Scientist: The target is the energy transducer TonB from Chitinimonas: MLLLLAACATPPAPAPAAKAPVPVAAPQPAVPAAAPVDPLPDYIDKVRRQIRGNMLYRSKSGNPEAMFEISLRPDMSIVSVKRIRASGDAAFDRAVQRAIEKMRKYPPLPAGVEFSLFEKHKIKYRLHENR

The starting nanobody, numbered sequentially along its chain, is: QVQLVESGGGSVQAGGSLRLSCAASGSDISLYNMGWFRQAPGKEREGVAALRSSSGTTYYANSVKGRFTVSLDNAKNTVYLQMNSLKPEDTALYYCAATAFKARDLLAPSSYYYWGQGTQVTVSA

Colleague: All structures and binding outcomes here are computed, and none has been tested experimentally.

Scientist: L31G, in the binder's CDR1, would impair recognition of the target. True?

Colleague: True, predicted recognition is severely impaired. L31 packs against the target's I44 and F118, whereas glycine yields no reliable pose. Losing that hydrophobic side chain probably removes an anchor.

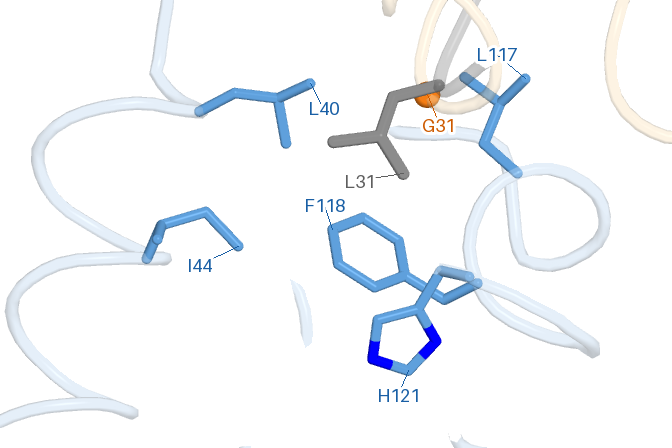
L31G near target L40, I44, L117, F118 and H121, with the old side chain gray, the new one orange and target residues blue. Each close-up shows one of several predicted models, with close polar atoms joined by dashes; only those that persist from model to model count as bonds in the text.

Scientist: Tell me if S55R, in CDR2, compromises binding.

Colleague: It doesn't; predicted binding strengthens. Serine makes no lasting contact, while arginine reaches the target's E119 for a salt bridge, which plausibly outweighs some lost contact between binder S54 and target S116. This becomes the best design so far.

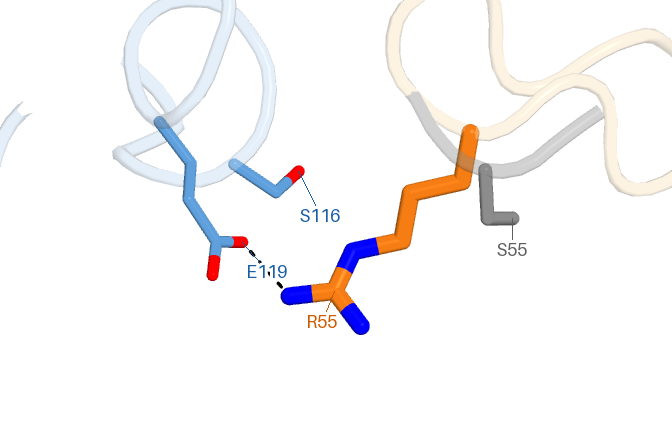
S55R with target S116 and E119.

Scientist: What verdict would you give R52L, also in CDR2?

Colleague: Very unfavourable; predicted binding drops sharply. R52 forms a salt bridge with the target's E114, and with leucine the complex can't be modelled with confidence. A purely hydrophobic side chain seems a poor neighbour for that carboxylate.

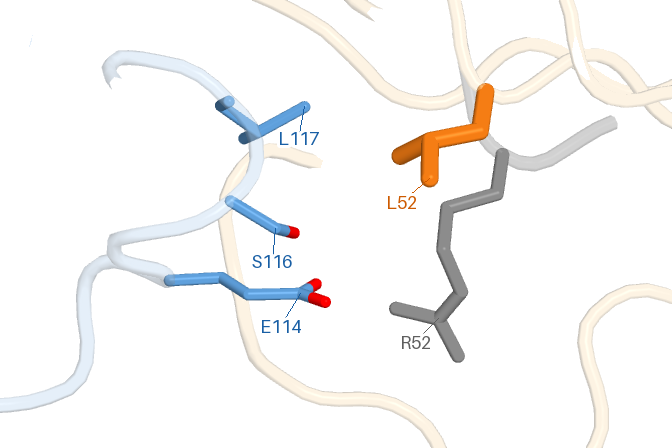
R52L with target E114, S116 and L117.

Scientist: Would R55G/K102R impair recognition?

Colleague: Yes, heavily, with no dependable pose predicted. Glycine can't keep the salt bridge to target E119. In CDR3, K102 lies against target V113 and E114 and hydrogen-bonds to G112, backbone to backbone. Either mutation, or both, could be responsible.

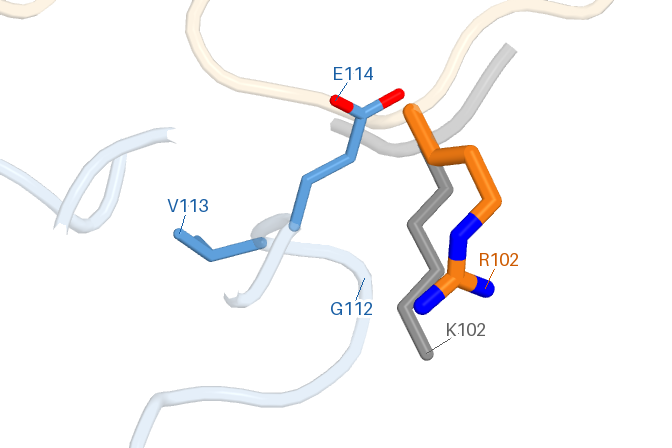
K102R with target G112, V113 and E114.

Scientist: Does Y112V, in CDR3, compromise binding?

Colleague: No, predicted binding is intact, though no better. The tyrosine has no persistent contact, and valine only grazes the target's P36. The pose shifts and trades contacts elsewhere, and the tyrosine stays.

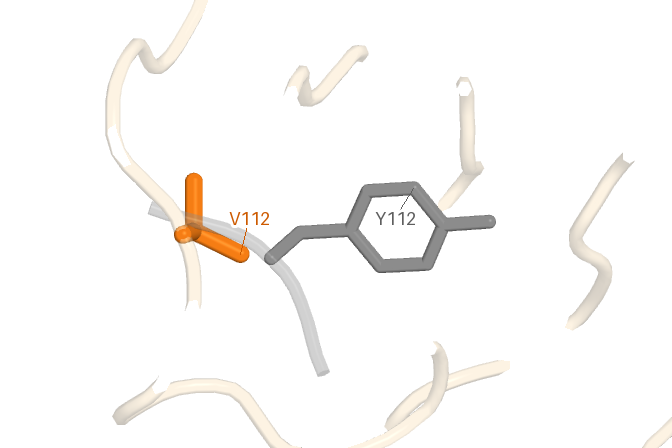
Y112V, with no target residue close enough to be drawn.

Scientist: What's your verdict on S54V, in CDR2?

Colleague: Strongly unfavourable in the prediction. S54 hydrogen-bonds to the backbone of target S116 and rests against L117. Valine gives no credible pose, perhaps because it lacks the hydroxyl and adds branched bulk.

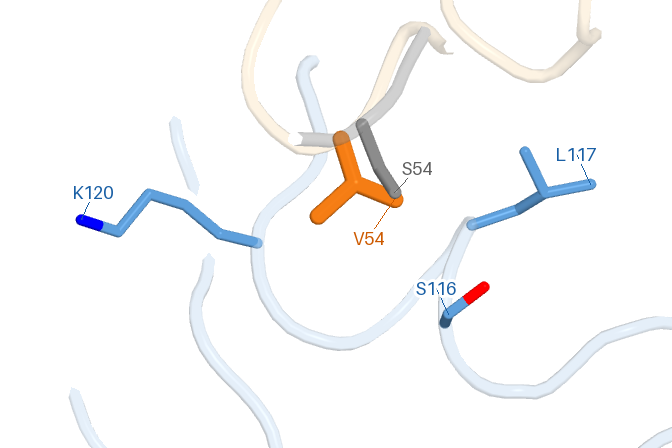
S54V with target S116, L117 and K120.

Scientist: L31N/K102R would impair recognition. True?

Colleague: True, predicted recognition falls. Asparagine only brushes the target around I44, where leucine packs against I44 and F118. R102 keeps the backbone bond to target G112 but loses V113. I suspect the lost hydrophobic packing at 31, though the mutations aren't separated.

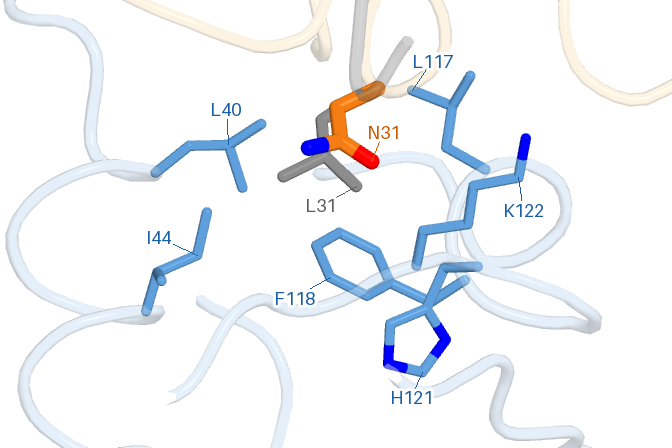
L31N with target L40, I44, L117, F118, H121 and K122.

Scientist: Tell me if R52H compromises binding.

Colleague: It doesn't; binding is predicted to strengthen. The salt bridge to target E114 goes, but in a shifted pose histidine hydrogen-bonds to S116 and packs against it and L117. Binder S54 also bonds to the target's K120 backbone. Given leucine's result, hydrogen bonding seems to matter more here than charge. This is now the best design so far.

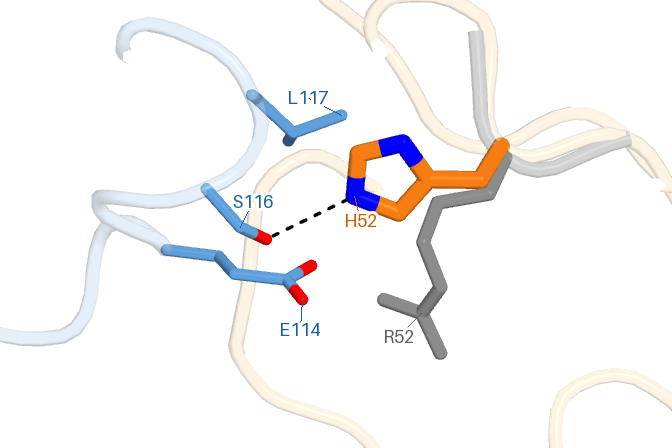
R52H with target E114, S116 and L117, the old binder overlaid on the new pose.

Scientist: What verdict would you give Y32R/F101Y, in CDR1 and CDR3?

Colleague: Very unfavourable; predicted binding plunges, and no trustworthy pose remains. Y32 hydrogen-bonds to target D38 and packs on L40, while F101 covers P39 and G112. Both replacements are more polar, which may disturb that packing, but I can't apportion the loss.

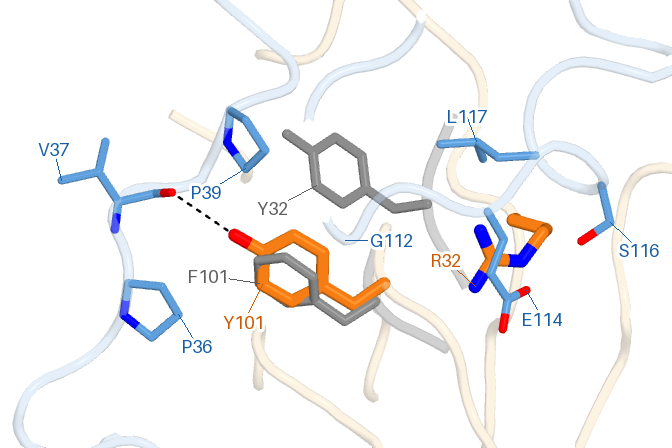
Y32R/F101Y with target P36, V37, P39, G112, E114, S116 and L117.

Scientist: Would D28M, in CDR1, impair recognition?

Colleague: No, predicted recognition stays steady. Aspartate skims the target's K122 and K124, whereas methionine packs along both and I123. The extra contact brings no clear benefit, so D28 stays.

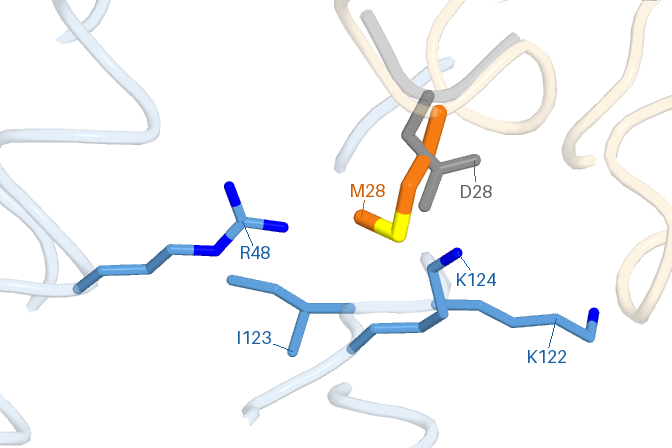
D28M with target R48, K122, I123 and K124.

Scientist: Does L31M compromise binding?

Colleague: Yes, modelled binding is weaker. Methionine keeps leucine's contacts with target F118 and H121 but misses I44, and as the pose moves, binder S54 loses its bond to target K120. Leucine's branched shape apparently matters as well as its hydrophobicity.

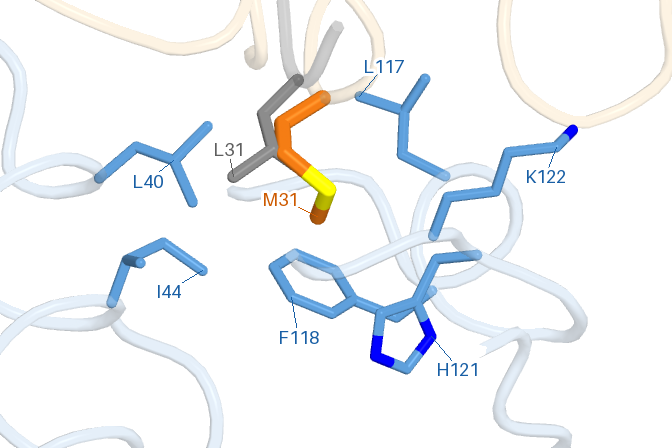
L31M with target L40, I44, L117, F118, H121 and K122.

Scientist: And your verdict on A100R, in CDR3?

Colleague: Unfavourable; predicted binding goes far down. A100 makes a backbone-to-backbone hydrogen bond with target E114, and arginine leaves no convincing pose. With the chains that close, a long charged side chain probably has no room.

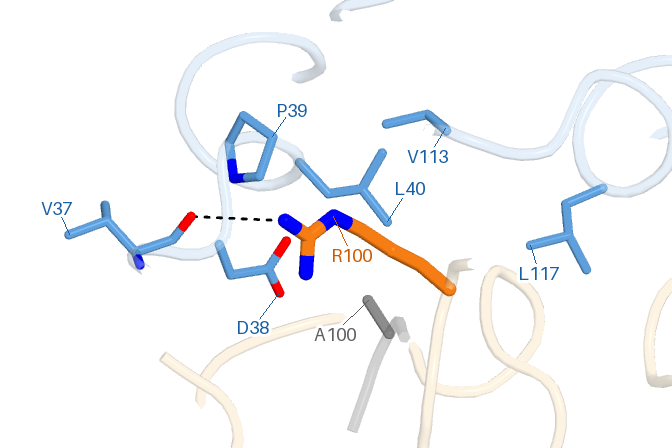
A100R with target V37, D38, P39, L40, V113 and L117.

Scientist: Y114G, in CDR3, would impair recognition. True?

Colleague: Not true; predicted recognition improves. The tyrosine packs against and hydrogen-bonds to target D38, while glycine makes no stable contact. However, the pose shifts and binder H52 gains a hydrogen bond to target E114, so removing the ring may let the binder settle better. This becomes the best design so far.

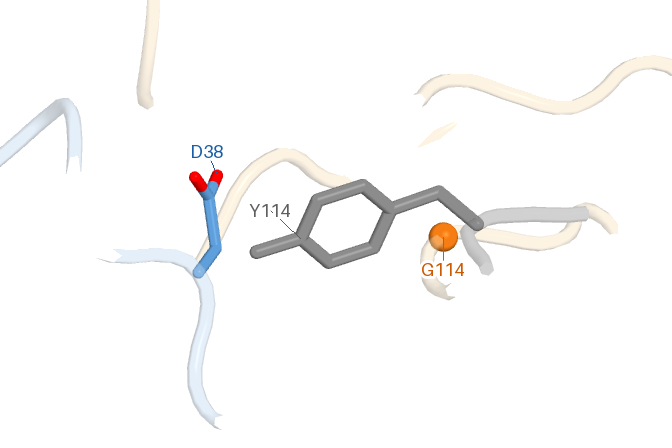
Y114G with target D38.

Scientist: Tell me if G26N/Y113F, in CDR1 and CDR3, compromises binding.

Colleague: No, predicted binding holds level. Position 26 loses a faint contact with target P41. Phenylalanine gives up tyrosine's hydrogen bond to target D38 but adds packing on P39, while CDR2 loses some packing as the pose shifts. Neither mutation is kept.

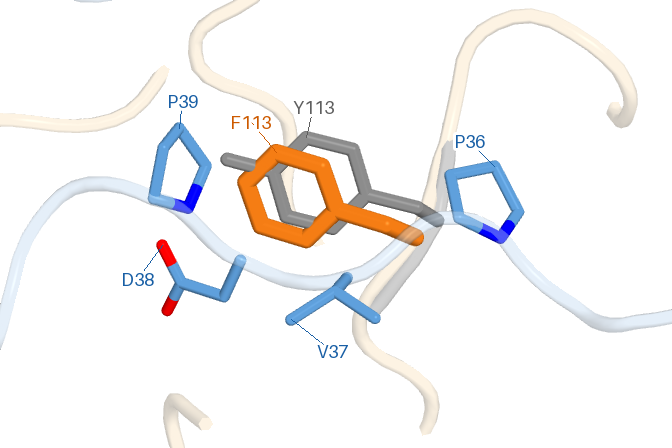
Y113F with target P36, V37, D38 and P39.

Scientist: What verdict would you give S30I/Y32K, both in CDR1?

Colleague: Unfavourable; predicted binding goes down. K32 replaces a hydrogen bond to target D38 with a salt bridge. I30, unlike serine, packs against target L40, I44, F118 and H121, but binder L31 loses its hold on I44, F118 and H121. The new contacts may simply displace better ones, though neither mutation is isolated.

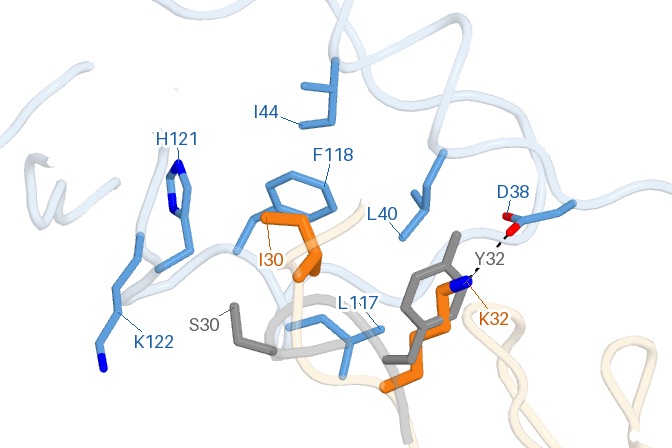
S30I/Y32K with target D38, L40, I44, L117, F118, H121 and K122.

Scientist: Would S30T impair recognition?

Colleague: No, recognition is expected to stay steady. Serine has no regular contact and threonine just skims target K122, so this conservative change seems to alter little. S30 stays.

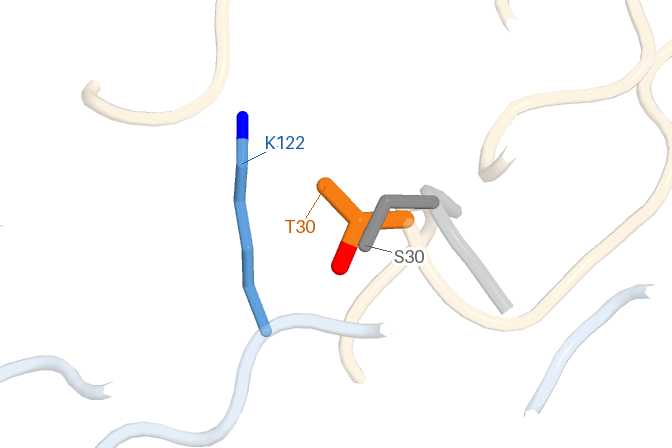
S30T with target K122.

Scientist: Does F101L compromise binding?

Colleague: Yes, severely, by prediction. Phenylalanine spans target P39, G112 and V113, while leucine reaches only G112, and the binder's H52 and S54 lose contacts too. The broad ring probably helps seat the whole interface.

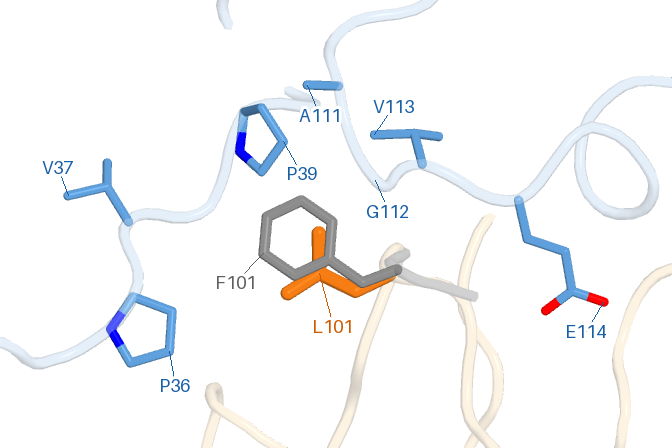
F101L with target P36, V37, P39, A111, G112, V113 and E114.

Scientist: What's your verdict on Y32H/S53T, in CDR1 and CDR2?

Colleague: Favourable; predicted binding goes up. H32 keeps tyrosine's packing on target L40 but lets go of D38, and T53 grazes target L117, where serine has no firm contact. Binder L31 trades target I44 and H121 for L40, H52 trades its S116 bond for packing on E114, and S54 bonds to S116. Both mutations are kept, though the contacts don't show which helps.

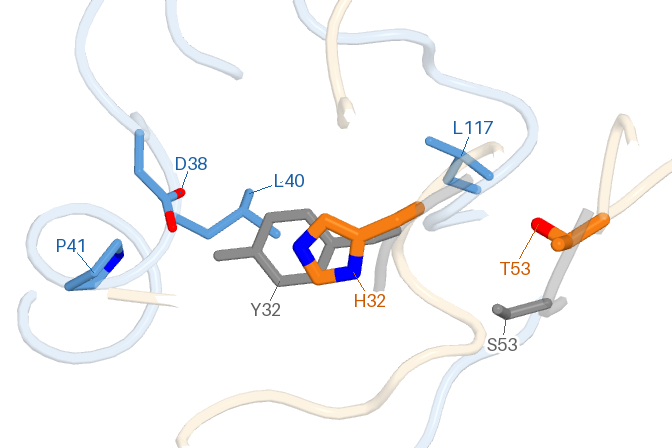
Y32H/S53T with target D38, L40, P41 and L117.

Scientist: Which design is best overall?

Colleague: That one, Y32H/R52H/S53T/S55R/Y114G, which is predicted to bind far better than the start: QVQLVESGGGSVQAGGSLRLSCAASGSDISLHNMGWFRQAPGKEREGVAALHTSRGTTYYANSVKGRFTVSLDNAKNTVYLQMNSLKPEDTALYYCAATAFKARDLLAPSSYYGWGQGTQVTVSA

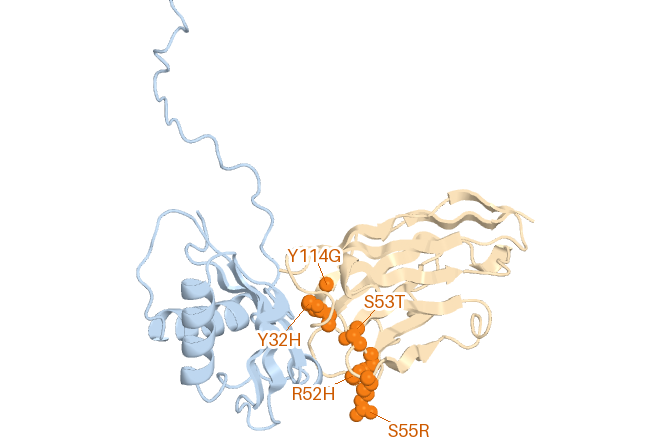
The final complex, with the target pale blue, the binder pale orange and side chains that differ from the start as orange spheres.

Scientist: So what does this target want from a binder?

Colleague: The predictions favour hydrophobic packing backed by hydrogen bonds. They prefer leucine at binder 31 against target L40 and F118, and phenylalanine at 101 across P39, G112 and V113. Binder A100 and K102 pair backbones with target E114 and G112, and 100 probably needs to stay small. Polar side chains suit target E114 and S116, supplied by binder N33, H52 and S54. Rings at 32 and 113 cover target L40 and D38. Arginine at 55 helps when introduced, although its salt bridge isn't among the final contacts, and glycine beats tyrosine at 114.

The predictions argue against replacing L31, shrinking F101, putting arginine at 100, or placing aliphatic side chains at 52 or 54. Added contacts at the edge, as at 28, don't necessarily help.